Binder edits against a putative cytidine deaminase from Magnetofaba australis

Target sequence: MEHVEDDPLRAFLTKTMQDIGGAKLPDYLPASEIKRLLAEAWWARGFAHAPYSDYAVGAALLDENTGIHSGCNVENASLGLSMCAERVALFKGVCDGERHYLALSLVAEADAEGQPIAPCGACLQTLGEFLQPETTVFLASVAGALRVTTFGALFPKPFRLDPKGA

Starting binder sequence: GELSPEEQEVADTLRALMRSEARLERRILRRLRAGGRDREGLEALLARIRALQARLRPLERYALDPAAQPEIEAAEDEYFAVMGELRRR

Computed backbone of the complex, before any changes:
Amino acid sequence: MEHVEDDPLRAFLTKTMQDIGGAKLPDYLPASEIKRLLAEAWWARGFAHAPYSDYAVGAALLDENTGIHSGCNVENASLGLSMCAERVALFKGVCDGERHYLALSLVAEADAEGQPIAPCGACLQTLGEFLQPETTVFLASVAGALRVTTFGALFPKPFRLDPKGA
Amino acid sequence: GELSPEEQEVADTLRALMRSEARLERRILRRLRAGGRDREGLEALLARIRALQARLRPLERYALDPAAQPEIEAAEDEYFAVMGELRRR
Repeated sequence: MEHVEDDPLRAFLTKTMQDIGGAKLPDYLPASEIKRLLAEAWWARGFAHAPYSDYAVGAALLDENTGIHSGCNVENASLGLSMCAERVALFKGVCDGERHYLALSLVAEADAEGQPIAPCGACLQTLGEFLQPETTVFLASVAGALRVTTFGALFPKPFRLDPKGA
Repeated sequence: GELSPEEQEVADTLRALMRSEARLERRILRRLRAGGRDREGLEALLARIRALQARLRPLERYALDPAAQPEIEAAEDEYFAVMGELRRR
């Protein structure tokens, strides 16, 4: 009994996976991997430190070796020191030696129009050091609304510098 | 390989589930090592994950039969139930 009425992860996954139909997805992202990626972002959101905004965000990155790196936002009273969930997830993956990522998921409350939110520009710029324009991005609301897009669609004109020695 | 589409779906689901189970087991074990007031609840969750691992291990070792898909899906549902409960604790 308690599992039925206290199983918000199952409800979230059921609803978001209903919205997958019609999306054009790469062959390396079967439904089981998408569920796992969404579940990890959902799970990570529960640990957010967001006392100033009350806006909890979870993120998860799938690396090329099928590992998942998750993160949640960690706010600071000095707002410029706050760290978004997707940057936390990325930094954990990079510190584990992973440099190539196949997909990103992000879970947060929907915006005022009921739409899943996207990463901010600073987060997109940071992700752009590692994500490719074709990288699939799953943006989900806590209520289960899902938008499937690509990194290139979210961030078509990243700021770039030439690496040393290039 | 040369798996049919149905066999490939079974294989993909099984692999993803087994990786997820290993990650969740590590999370539970980390919580148990940290101590705290909820040892009995965490041990129950650990037993549920280990039961899932035992159910799925024979499927990994033998030919992937599409008829096993309902059992794999039921195991995936139980995995997400344990994951959701762990976060609430």

All structures and binding outcomes here are computed predictions, and none has been measured in an experiment.

1. The first trial changes the binder's R to E at position 19 in helix 1, and M to P at position 83 and G to A at position 84 in helix 3. The result is computed to be strongly unfavorable, with no reliable placement on the target. In the starting design, R19 forms a salt bridge with target E33, and M83 lies against target L9, A39, E40 and W43. Glutamate could repel E33 and proline could disrupt the helix, but neither effect is isolated. The starting design remains the incumbent, the best so far.

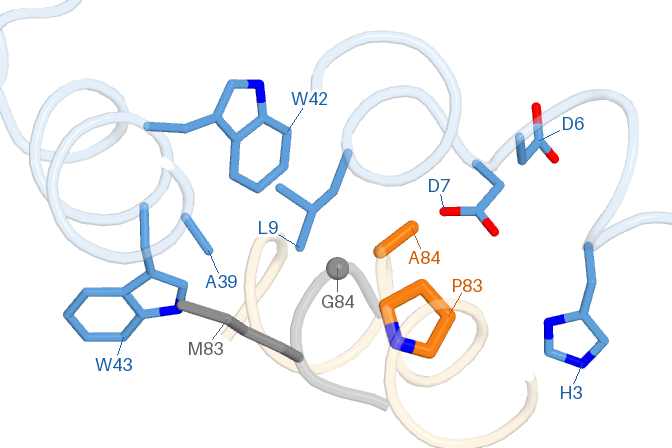
M to P at position 83 and G to A at position 84, overlaid on the earlier pose near target L9, A39, W42 and W43, with old side chains gray, new ones orange and target residues blue. Here and below, any dashes link polar atoms that lie close in one sampled model; a bond that most other predictions lack is treated as absent in the text.

2. The binder's S goes to A at position 20, E to S at position 76 and M to I at position 83. This combination is computed to be very unfavorable, and its position on the target becomes uncertain. In the incumbent, S20 touches target R36 and E76 pairs with target K35. Serine cannot supply that charge, and branched isoleucine may fit poorly where flexible methionine lay.

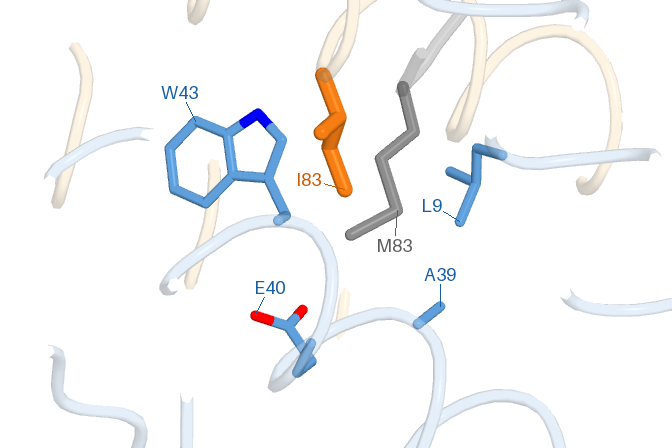
M to I at position 83, with target L9, A39, E40 and W43.

3. Helix 1 receives R to E at position 23 and R to H at position 27. A large unfavorable effect is computed, and the model finds no dependable binding arrangement. Both arginines form salt bridges with target E40 in the incumbent. Glutamate brings the same charge as E40, while histidine is shorter and mostly neutral, so the pair probably leaves that acid without a partner.

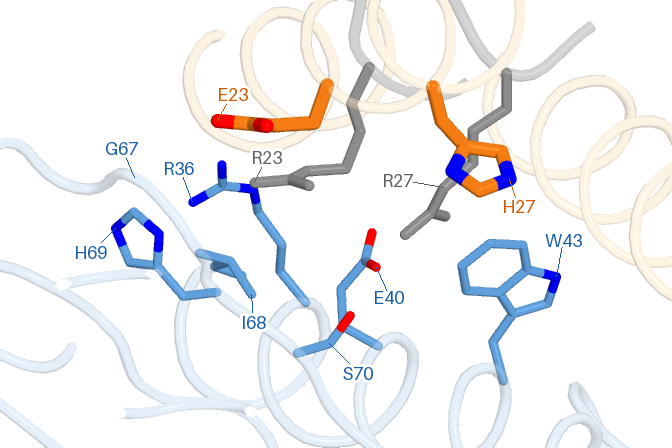
R to E at position 23 and R to H at position 27, near target R36, E40 and W43.

4. Helix 3 takes E to D at position 76, G to T at position 84 and R to Q at position 87. The set is computed to be strongly favorable. Where E76 paired with target K35, the shorter D76 pairs with both K35 and R36. Binder Q87 hydrogen-bonds to the backbone of target W43, where arginine used that of W42, and rests against W43 and F47, while T84 only grazes target D7 and L9. Binder R19 and R23 also cease to crowd the like-charged R36, and binder L17 now contacts it. Better accommodation of R36 may explain the gain, although no single edit can be credited. All three are carried forward.

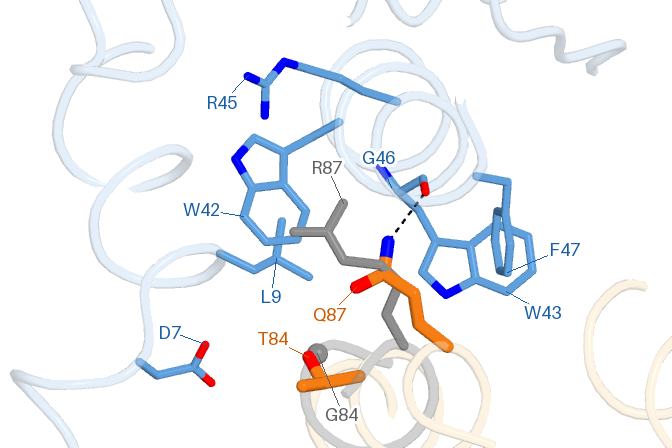
R to Q at position 87 and G to T at position 84, with target D7, L9, W42, W43 and F47.

5. The edits are R to H at position 19 in helix 1 and L to A at position 86 in helix 3. Together they are computed to be unfavorable. Binder H19 hydrogen-bonds to target T66 but lacks arginine's salt bridge with E33, and A86 retains little of leucine's contact with target W43. Either loss could outweigh the packing gained by binder M83 and Q87. The incumbent stands.

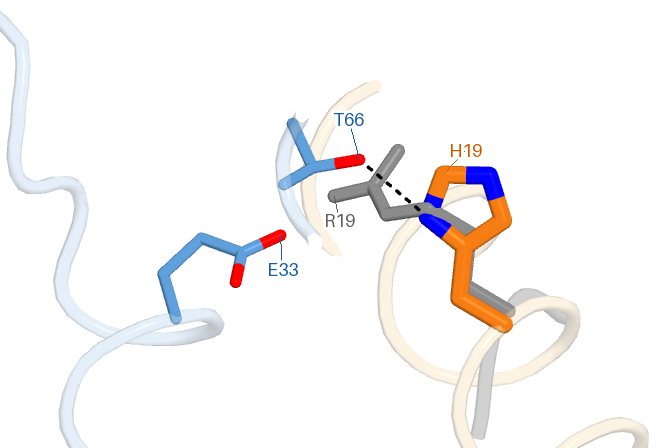
R to H at position 19, with target E33 and T66.

6. This trial makes L to M at position 24 in helix 1 and L to Y at position 45 in helix 2. The outcome is computed to be favorable. Binder L24 had no lasting contact with the target, whereas M24 reaches W43, whose broad ring suits a flexible, nonpolar side chain. Position 45 stays out of the interface, and helix 3 gains contacts with target P8, L9 and R10. The methionine is the more direct explanation, though it is not tested alone. Both edits join the incumbent.

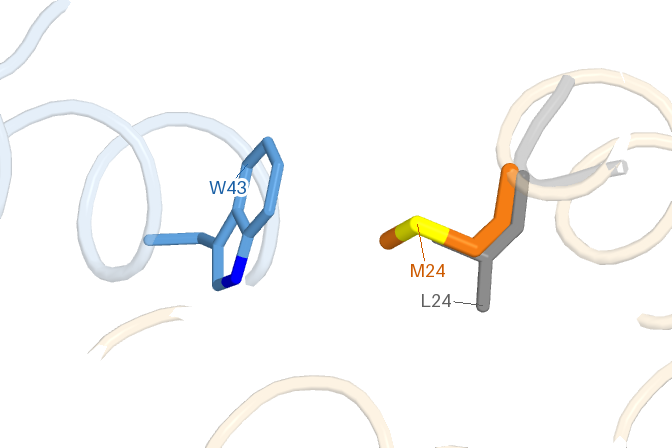
L to M at position 24, with target W43.

7. Arginine enters the binder twice, as S to R at position 20 and D to R at position 77. The pair is computed to be highly unfavorable, leaving no trustworthy model of the complex. In the incumbent, S20 lies at the edge of target R36, and D77 forms a salt bridge with target R10. Each edit thus puts a positive charge beside another, making repulsion a likely cause.

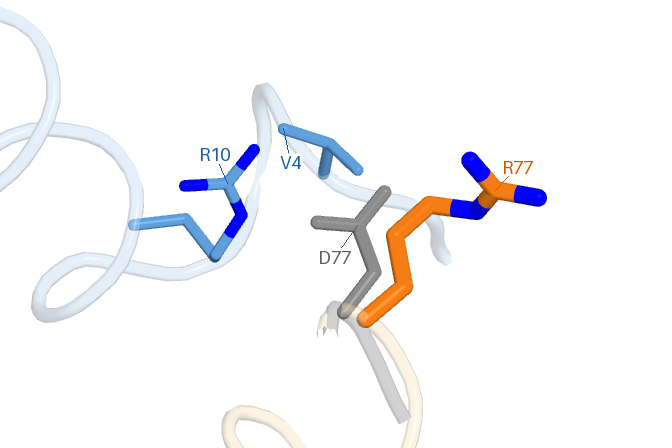
D to R at position 77, overlaid on the earlier pose, with target V4 and R10.

8. Helix 1 acquires two aromatic residues, D to F at position 12 and R to Y at position 27. The computed effect is sharply unfavorable, and the binder has no well-defined placement. Binder D12 lay against target P30 and made a backbone hydrogen bond with S32. Binder R27 paired with target E40, lay along W43 and hydrogen-bonded to S70. Tyrosine cannot replace that salt bridge, and phenylalanine may be too bulky beside P30.

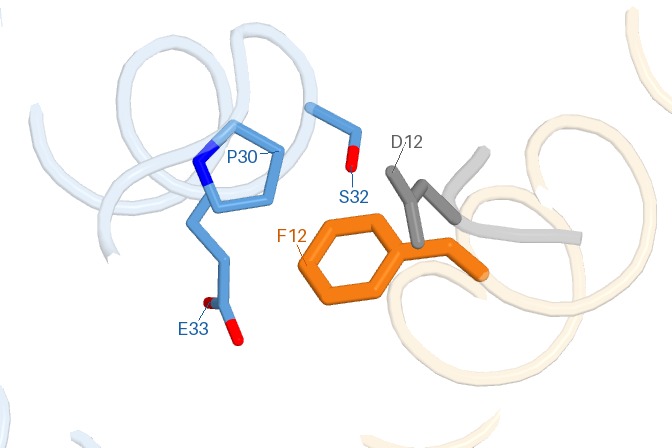
D to F at position 12, with target P30, S32 and E33.

9. In helix 3, Q changes to M at position 69 and Y to F at position 79. These edits are computed to be favorable. Neither residue at binder position 69 makes a persistent contact with the target. Removing the hydroxyl at position 79 ends a faint contact with target E40 and preserves one with R36, while binder F80 loses touch with target R10. The contacts do not explain the gain. The variant becomes the incumbent.

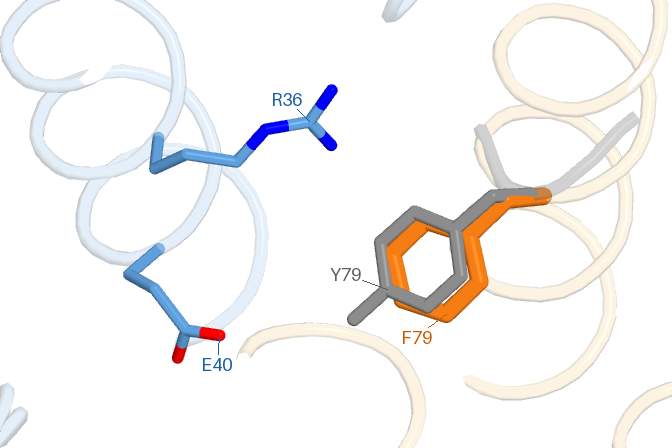
Y to F at position 79, with target R36 and E40.

10. Neighbors in helix 1 change, A to H at position 16 and L to M at position 17. The variant is computed to be markedly unfavorable and cannot be placed with confidence. Binder A16 fits against target S32 and R36, with L17 also touching R36. A site that snugly holds a methyl group may have no room for a histidine ring, though the methionine could also contribute.

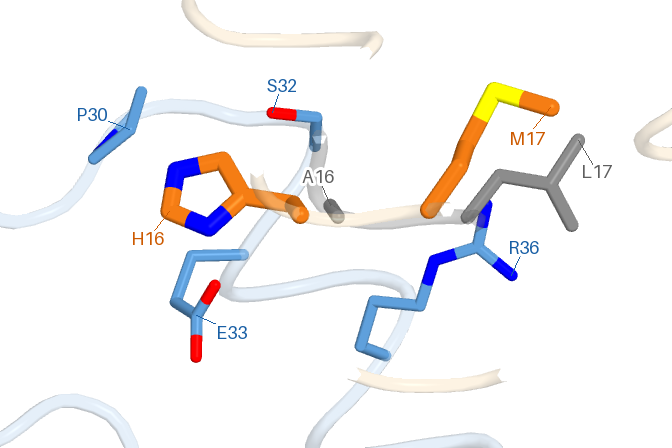
A to H at position 16 and L to M at position 17, near target S32, E33 and R36.

11. The binder's adjacent aspartates are replaced, D to E at position 76 and D to R at position 77. The change is computed to be strongly unfavorable. E76 keeps the salt bridge with target K35 but loses the one with R36, and R77 faces target R10 with a like charge where aspartate attracted it. In helix 1, A16 and L17 lose contact with target R36, while binder R19 crowds it again. This echoes trial 4 in reverse and suggests that both the length and the charge of these side chains matter.

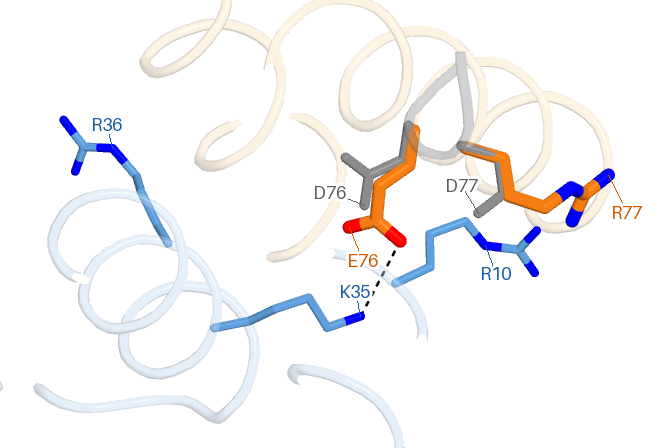
D to E at position 76 and D to R at position 77, with target R10, K35 and R36.

12. The next edits are R to I at position 31 in helix 1 and D to F at position 76 in helix 3. Their computed effect is heavily unfavorable, with no credible bound arrangement. Binder R31 only brushes target W43 and F47, whereas D76 bridges target K35 and R36. Replacing that acid with an uncharged ring is the likelier cause.

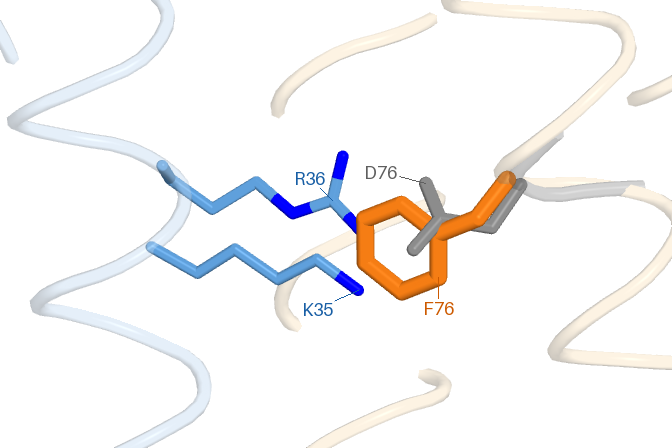
D to F at position 76, overlaid on the earlier pose, with target K35 and R36.

13. Near the end of helix 3, Q becomes L at position 87 and R becomes K at position 88. This is computed to be very unfavorable. Binder L87 still lies against target W42, G46 and F47, but it loses contact with W43 and cannot make glutamine's hydrogen bonds to the backbone of W42 and W43. K88 gives up only a marginal contact with target P8. The site therefore appears to need hydrogen bonding as well as packing, despite its aromatic surroundings.

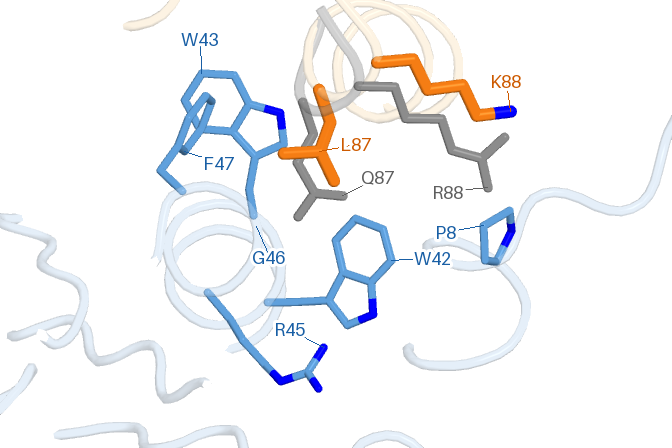
Q to L at position 87 and R to K at position 88, with target P8, W42, W43, G46 and F47.

14. Helix 3 receives F to L at position 79 and L to K at position 86. The pair is computed to be strongly unfavorable, and the predicted complex becomes unreliable. In the incumbent, F79 just reaches target R36 and L86 skims target W43 and F47. Such light contacts do not account for so large a loss.

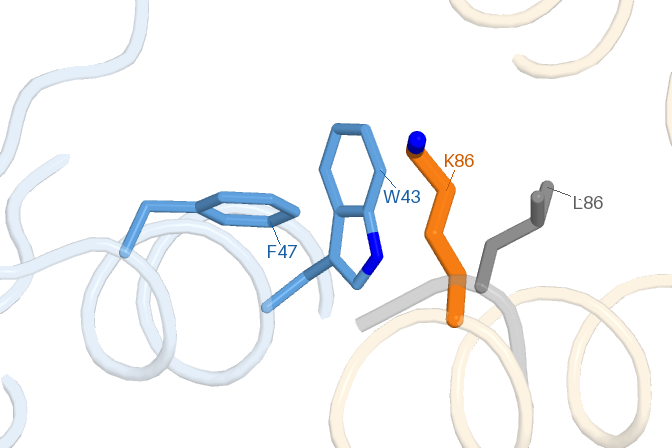
L to K at position 86, with target W43 and F47.

15. The binder takes L to V at position 17 and D to E at position 77. The result is computed to be about neutral. E77 preserves the salt bridge with target R10, suggesting that charge matters more than length here. The smaller V17 keeps little contact with target R36, which gains a hydrogen bond from binder S20, while binder R27 loses its bond to target S70. The incumbent is retained.

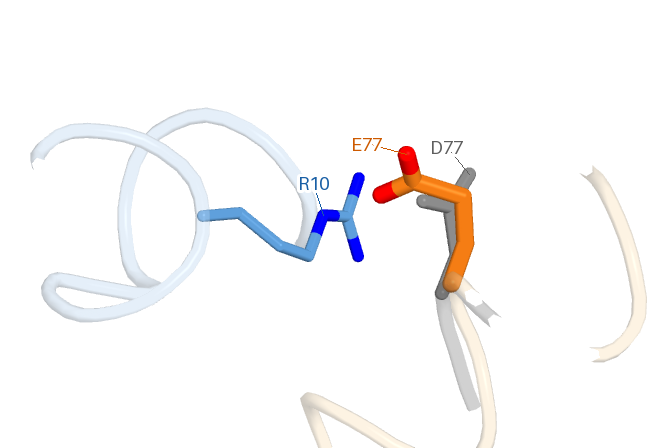
D to E at position 77, with target R10.

16. Helix 1 takes A to M at position 16 and L to M at position 17. A large unfavorable change is computed, with no secure placement on the target. As in trial 10, a bigger residue replaces the binder's alanine against target S32 and R36, so crowding is plausible. Both trials also contain M17, however, and the two positions cannot be separated.

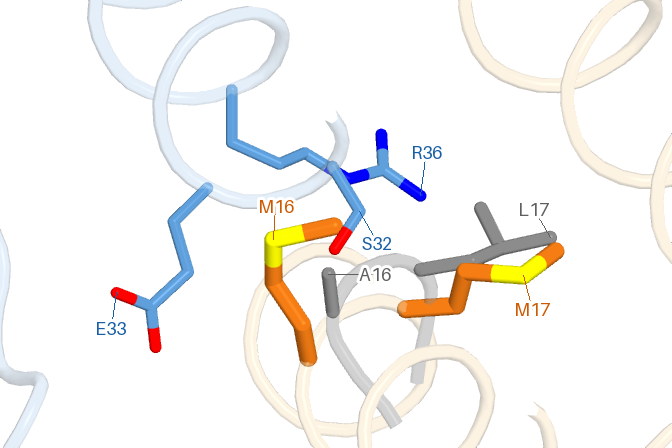
A to M at position 16 and L to M at position 17, with target S32, E33 and R36.

The best design overall is the incumbent from trial 9, which also carries the edits of trials 4 and 6. It is computed to be far more favorable than the start, and its interface is predicted with confidence.

Final binder sequence: GELSPEEQEVADTLRALMRSEARMERRILRRLRAGGRDREGLEAYLARIRALQARLRPLERYALDPAAMPEIEAADDEFFAVMTELQRR

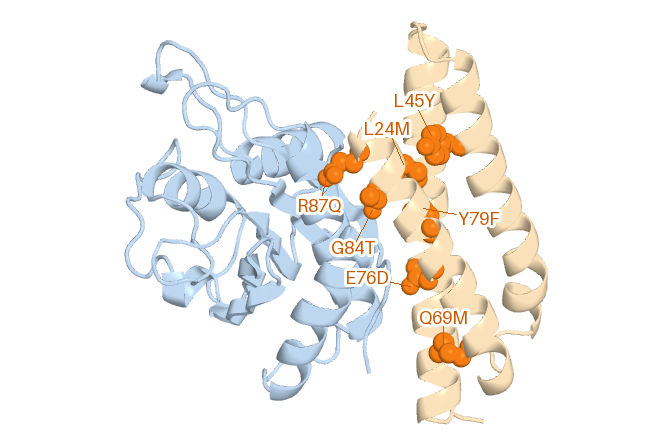
The whole final complex, with the target pale blue, the binder pale orange and side chains that differ from the start as orange spheres.

The predictions favor a binder that matches the target's charges with two helices. On helix 1, arginines at position 19 and at positions 23 and 27 pair with target E33 and E40, respectively. On helix 3, aspartate at position 76 serves target K35 and R36, and either acid at position 77 suits target R10.

The favored packing comes from binder F80 against target L9, L13, K35 and R36, from M83 against L9, A39 and W43, and from M24 against W43. Binder T84 hydrogen-bonds to target D7 and touches P8, while Q87 combines backbone hydrogen bonds with packing at target W42 and W43. A small residue at position 16 and leucine at position 17 fit beside target R36.

Since edits were tested in groups, the cautions are inferences. The predictions disfavor removing the salt bridges, placing new positive charge near target R10 or R36, enlarging position 16, putting proline or isoleucine at position 83, and making position 87 purely nonpolar.